# Substitutions in a minibinder against a Chryseobacterium phosphatase

The target is the phosphorylated carbohydrates phosphatase of Chryseobacterium.

Target sequence: MALKAVLFDMDGVIVDTEPLHRKAYFKTFNELEIIVSENLYTSFTGSSTKKVCETLINEFDLSHSHEDIAHIKRTYFKDFFYNDEEFDLIPGVKQLIEHYHENDMKLILASSATMTTINMVFEKFGLEKYFSGKISGADLKESKPHPEVFLLAAKMANEPVENCMVIEDSTNGILAAHRAQIFCSAYRSQHSKNQDYTLANIVVSDYAELELDKITKYF

Starting binder: QDYDEEAIEELARALFEAIGALLIFLMSDPRVTDAERELLMMLYMENQEVRSELFGDDDDDDDN

A model of the two together, with the target as the first chain:
């Protein structure tokens, strides 16, 4: 057996877009002239943008449509995405991606984000040339923790699951990899909260620990 | 009734979404060969690239 493909999650693994979403939302709240408390904002965790917009309309009796509010937020998000100097790749991930590519690993991005956001990240950071394929979980019938996205990613790589490794950071993503029967390396950052790493095969906090000379012993 | 630009755009968006879903479905079929799957993957990525170029301003991400 030999490792042939690496299946990357995006958020929490390659980039962290949550600060950008937060900034975009609070600019949107200001434009709508509403005051959203931290408690209300925190309650949006886990909700789609559409559901957030519905809640804002009902809570603040807004005349805007869902589409109007979503458009305002998306416009601010794009501005911060391209102009926020603190938004950058997660430390060490670019070097790891380059290392895998130089050693003929097939790289597939398997993310819950929309393809639009995936393409924005790939364009901004010049990642397209390293990846053989991209899949958006938003285009799939089932979402993590269902294994569909990782099973499809392995098929895109034309590799059996035993030749693949998932890199994930979240409880649901780790469970999805486990259910797919794919070796899972979990990345634990200092900002990770309430994630369950029990089903990961290994847990790392530094991407140097995932270089091939460290991990090929498991394959 | 006459089509307007907004109705044509909505129809085109729905078409790209349906094509993407079909390509995902076909890539998942166990009867598809490795060579056919590579072609389907290229078509899926091309479809999604064009969709993003035409309609990306209207796409929303889940925040989770």

All structures and effects on binding described here are computed predictions, not measurements.

## Round 1: R37→Y + Y44→L

The pair R37→Y + Y44→L, in the binder's second helix, is predicted to be damaging. In the starting design, R37 lies against target K155, while Y44 rests on target M115 and M156 and hydrogen-bonds to D139 and the S136 backbone. A leucine side chain cannot form such bonds, but the variant has no reliable placement, so neither substitution can be singled out. The starting design remains the reference.

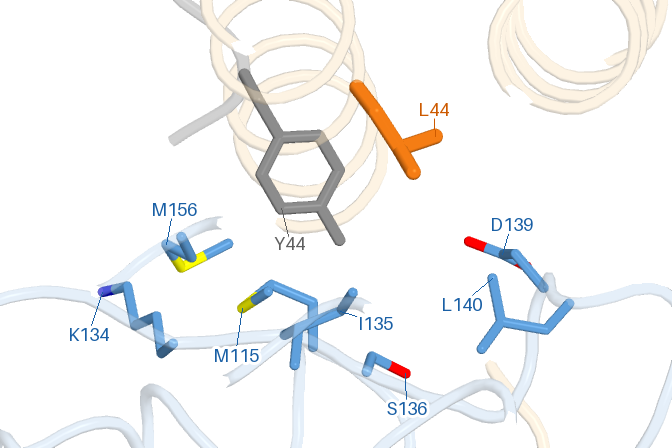
Y44→L, with the old side chain gray, the new one orange, and target residues including M115, S136, D139 and M156 blue. Only one of the repeated predictions is pictured each time, with dashes for its possible hydrogen bonds; the text counts only contacts that most of the models share.

## Round 2: D34→P + M45→Q

In the same helix, D34→P + M45→Q is predicted to be advantageous. Proline keeps the aspartate's contact with target N158, whose hydrogen-bonding partner switches from binder E38 to R37. Where M45 leaned on target G133, glutamine bonds to the backbone of K134, a polar group suited to its amide. Either substitution could account for the gain, and both enter the reference.

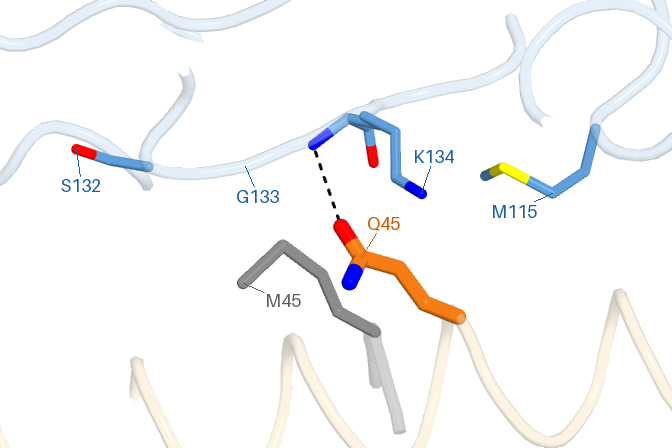
M45→Q beside target M115, S132, G133 and K134.

## Round 3: I24→V + Q48→K

Combining I24→V + Q48→K is predicted to be severely damaging. I24, in the first helix, meets target D139 and L140; Q48, in the second, touches target M115 and hydrogen-bonds to D139. Lysine might seem a natural partner for that aspartate, but the variant's placement is too uncertain to show what goes wrong.

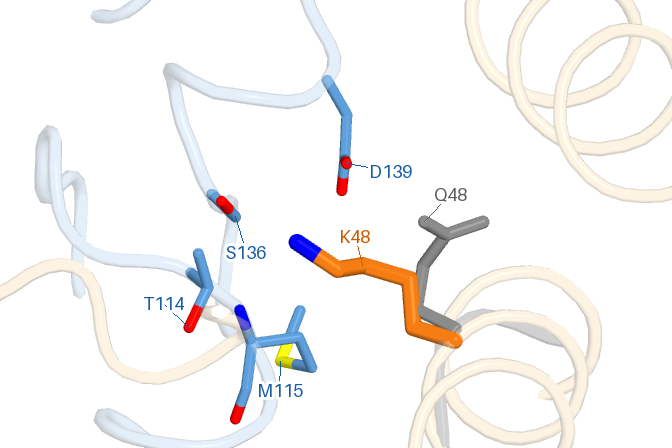
Q48→K laid onto the earlier design's pose, near target T114, M115, S136 and D139.

## Round 4: M41→A

M41→A, in the second helix, is predicted to be highly advantageous and joins the reference. Methionine spanned target S132, G133 and M156, whereas alanine touches only M156. Binder I24 moves from target D139 and L140 to L152, and binder P34 and R37 engage target N158 more fully. Removing bulk plausibly lets the helices settle into a better fit.

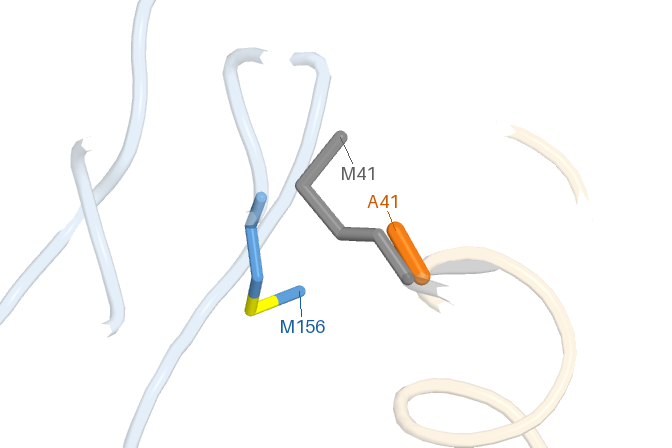
M41→A beside target M156, with the old binder laid onto the new pose.

## Round 5: P34→D

The reversal P34→D is predicted to be damaging. Both residues bond to target N158 through their backbone, and aspartate even adds packing there, so the contacts do not explain the loss. Proline, which is retained, may help by stiffening the start of the second helix.

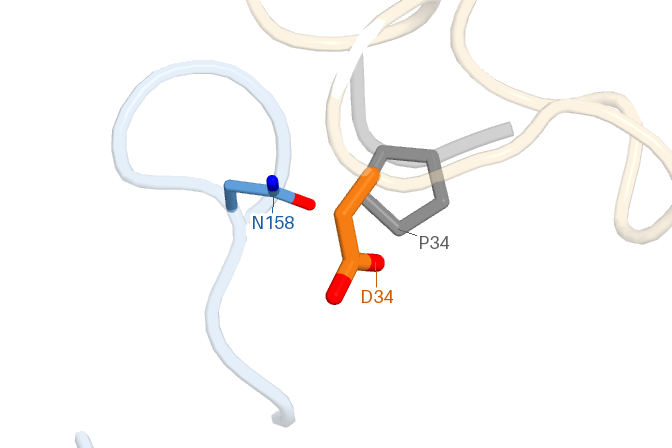
P34→D next to target N158.

## Round 6: I8→E

I8→E is predicted to be tolerated, with essentially no change. This first-helix position makes no lasting contact with the target as either isoleucine or glutamate, which probably explains its indifference to charge. The reference stays as it is.

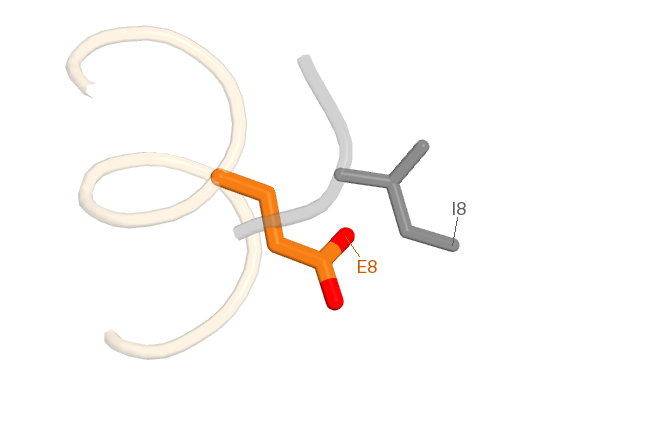
I8→E, with no target residue close enough to be drawn.

## Round 7: E38→D + D59→T

Together, E38→D + D59→T are predicted to be damaging. In the second helix, D38 turns a glancing contact with target N158 into a hydrogen bond, but binder R37 stops packing there. In the binder's acidic tail, D59 grazed target T49, K50, R74 and T114; threonine only brushes T114 and T116. The cost may lie in disturbing R37 or in removing a negative charge near basic target residues.

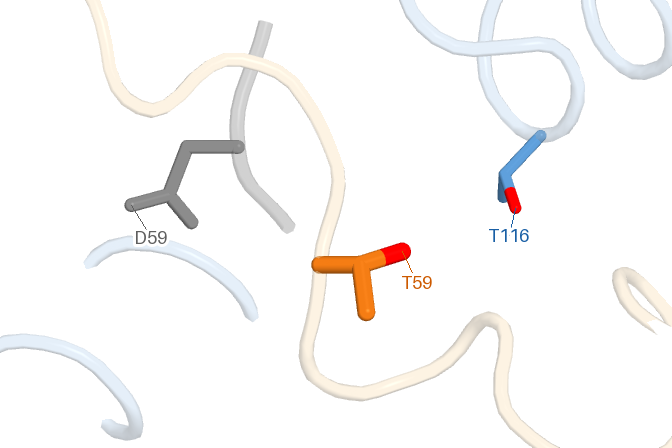
D59→T near target T116, with the old binder laid onto the new pose.

## Round 8: R37→K + D60→T

R37→K + D60→T is predicted to be strongly damaging. Arginine packed against target K155 and N158 and hydrogen-bonded to the latter; lysine, despite its equal charge, scarcely reaches N158. In the tail, D60 lay against target A113 and bonded to the side chain and backbone of T114, while threonine bonds to target T49 instead. Both sites lose interactions, and their shares cannot be separated.

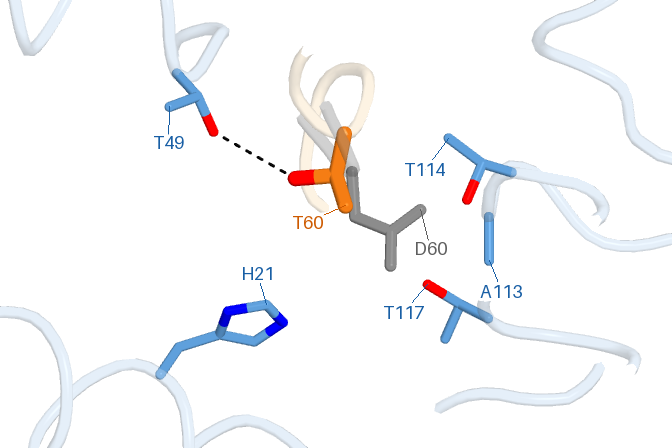
D60→T among target H21, T49, A113, T114 and T117.

## Round 9: I24→V

On its own, I24→V is predicted to be tolerated, and the reference keeps isoleucine. Either branched hydrophobic side chain reaches from the first helix to target L152. This casts suspicion on Q48→K in round 3, although binder I24 had different partners then.

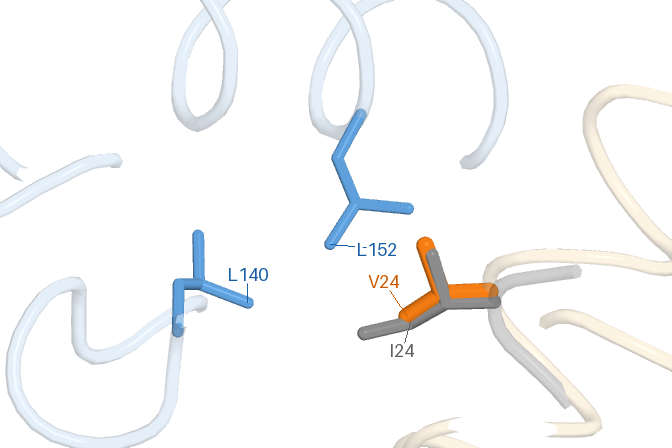
I24→V beside target L140 and L152.

## Round 10: G20→R

G20→R, in the first helix, is predicted to be very damaging. Glycine had no stable target contact. Arginine presses against target D139, and binder R51 loses its salt bridge there; binder Y44 also leaves target L152, and binder E49 loses its bond to target N119. The new arginine appears to crowd an acid that already has a partner.

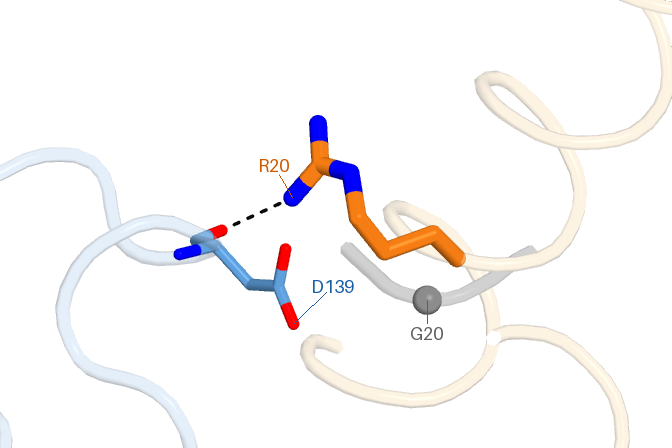
G20→R next to target D139.

## Round 11: R37→A

Shortening the side chain with R37→A is predicted to be severely damaging. The variant cannot be placed on the target with confidence. Alanine lacks the reach and hydrogen-bond donors that arginine brought to target K155 and N158, suggesting that those contacts anchor this end of the second helix.

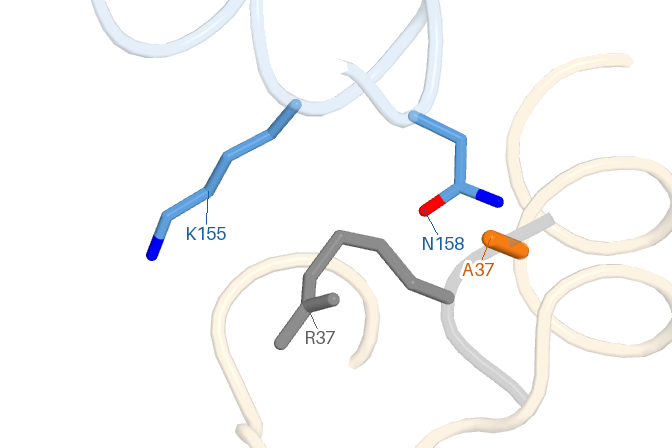
R37→A beside target K155 and N158.

## Round 12: R37→S + D61→S

The combination R37→S + D61→S is predicted to be damaging. S37 only skims target K155 and N158, where arginine was well seated. Tail position 61 stays in faint contact with target S47 and S48 either way. The missing arginine is the likelier cause, though the contacts do not show why the penalty is milder than with alanine.

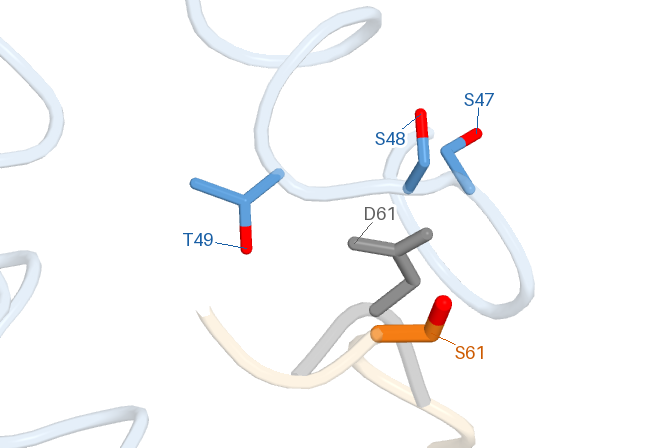
D61→S near target S47, S48 and T49.

## Round 13: R37→A + R51→K

R37→A + R51→K, both in the second helix, is predicted to be highly damaging. A37 hardly meets target K155 and N158, and the backbone of binder P34 loses its bond to N158. K51 preserves the salt bridge to target D139. Since R37→A alone is already very costly, the round says little about the lysine.

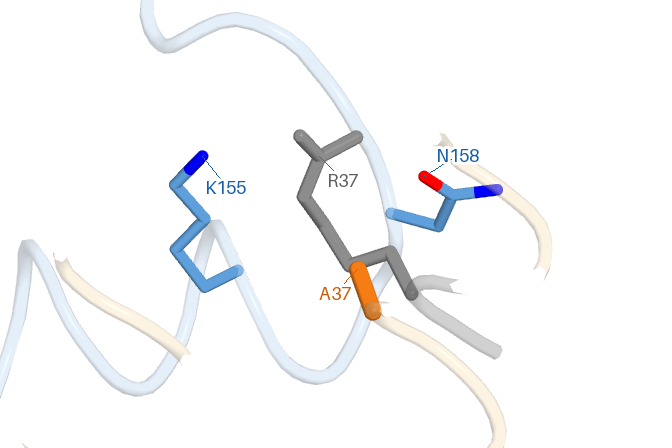
R37→A with target K155 and N158.

## Round 14: I8→E + A21→D

In the first helix, I8→E + A21→D is predicted to be advantageous, and both pass into the reference. E8 remains out of contact. A21 had no regular partner, but aspartate just reaches target K141, suggesting a charge attraction. Farther away, binder R51 adds packing against target D139, and binder D62 engages target A113 and the T114 backbone. Because I8→E alone was neutral, A21→D probably supplies the gain.

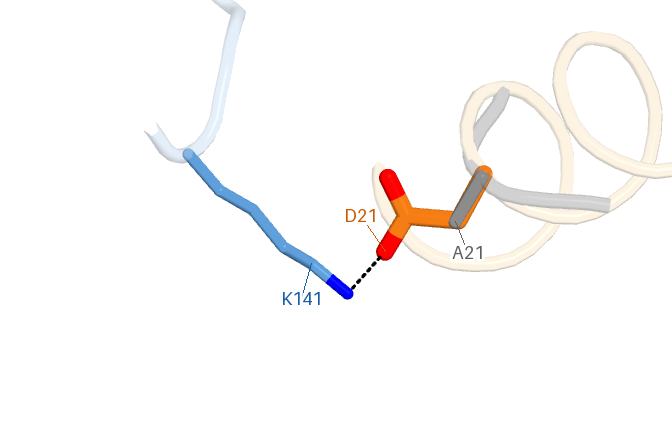
A21→D near target K141.

## Round 15: D57→E + D62→E

Lengthening two acids, D57→E + D62→E, is predicted to be tolerated and is not carried forward. At the end of the second helix, position 57 loses its salt bridge to target K78. Tail position 62 leaves target A113, T114 and T117 for a light touch on G46 and S47. Binder D61 takes up hydrogen bonds to T114 and T117, so neighbouring tail acids seem able to stand in for one another.

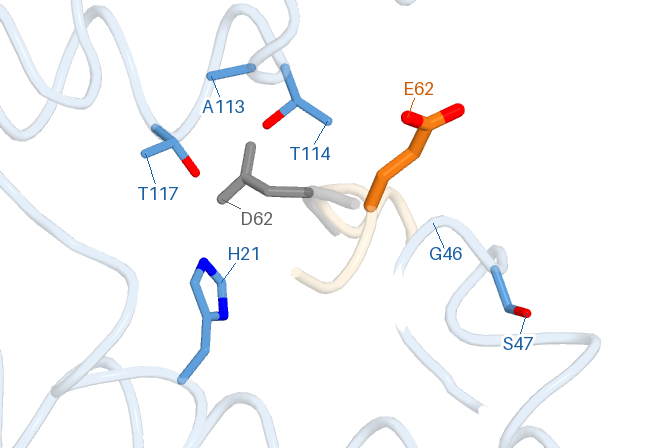
D62→E among target H21, G46, S47, A113, T114 and T117.

## Round 16: M27→I

M27→I is predicted to be strongly damaging. The first-helix methionine only grazed target L152, K155 and M156, while isoleucine sits against L152 and M156. The binder shifts, however, with its Y44 parting from target L152 and its E49 from target N119. The stiffer, branched side chain may gain local packing at the expense of the overall fit.

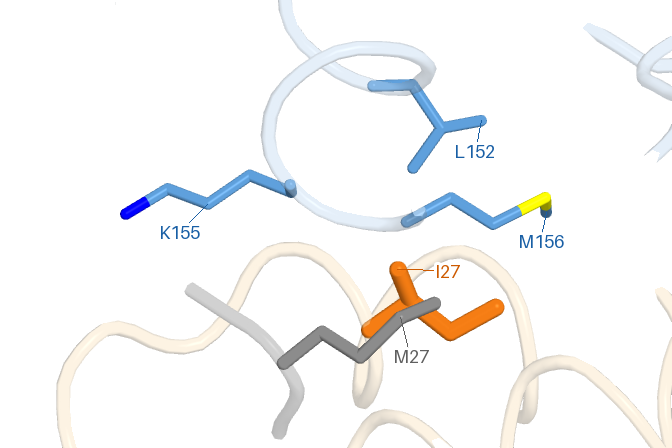
M27→I beside target L152, K155 and M156.

## Round 17: R37→A

Applied to the current reference, R37→A is again predicted to be severely damaging. Of arginine's contacts with target K155 and N158, only a trace at N158 survives. The distant tail also loosens, as binder D62 lets go of target A113 and T114. The gain from round 14 apparently cannot replace this anchor.

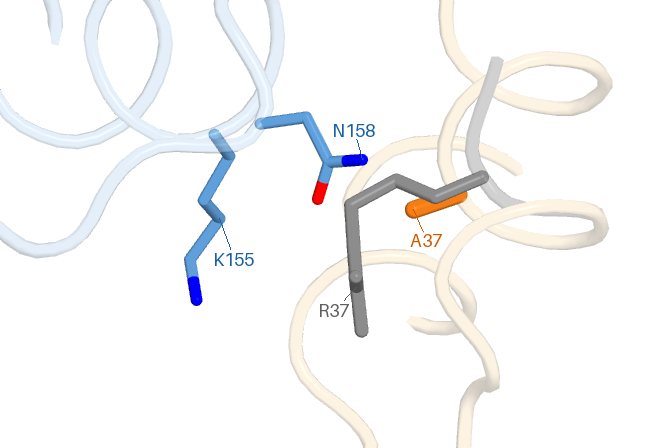
R37→A near target K155 and N158.

## Round 18: S28→L

S28→L, in the first helix, is predicted to be damaging. Leucine packs against target K155, which serine hardly reached. Elsewhere, binder R51 loses packing with target D139, and binder D59 gains a salt bridge to target R74. These changes offer no clear explanation, though a small polar residue may suit this spot beside a lysine better.

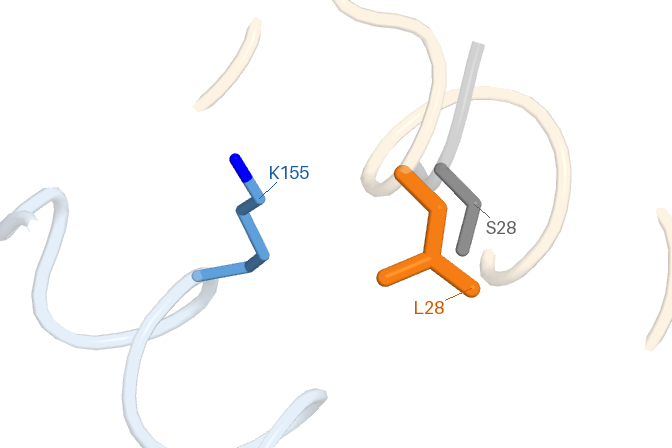
S28→L next to target K155.

## The resulting design

The best design is the reference from round 14, carrying I8→E + A21→D + D34→P + M41→A + M45→Q. Its interface is modelled with confidence, and it is predicted to be far better than the start.

Final binder: QDYDEEAEEELARALFEAIGDLLIFLMSDPRVTPAERELLAMLYQENQEVRSELFGDDDDDDDN

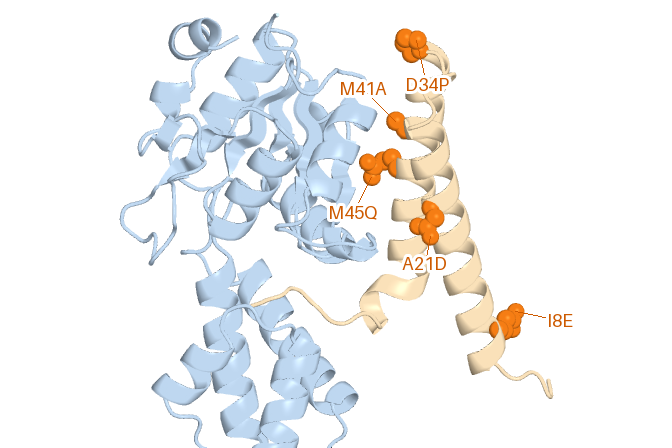
The final complex, with the target pale blue, the binder pale orange, and side chains that differ from the start as orange spheres.

## What this target wants from a binder

The predictions favor an interface carried mainly by the binder's second helix. Arginine at 37, against target K155 and N158, is the best-supported requirement, since every variant lacking it fares worse. Single substitutions also favor proline over aspartate at 34 and a small alanine over methionine at 41, facing target M156.

Other preferences rest on modelled contacts and paired substitutions. Binder Y44 lays an aromatic ring on target L152 and M156, and isoleucine or valine at 24 also serves L152. Polar Q45 and acidic E49 meet target K134, while the Q48 amide and basic R51 hold target D139. An acid at 21 appears to suit target K141, and the acidic tail engages target R74 and T114 with some freedom in its arrangement.

The predictions disfavor arginine at binder position 20, isoleucine at 27 and leucine at 28. Each adds local packing yet makes the design worse, so a new contact is best judged together with those it displaces.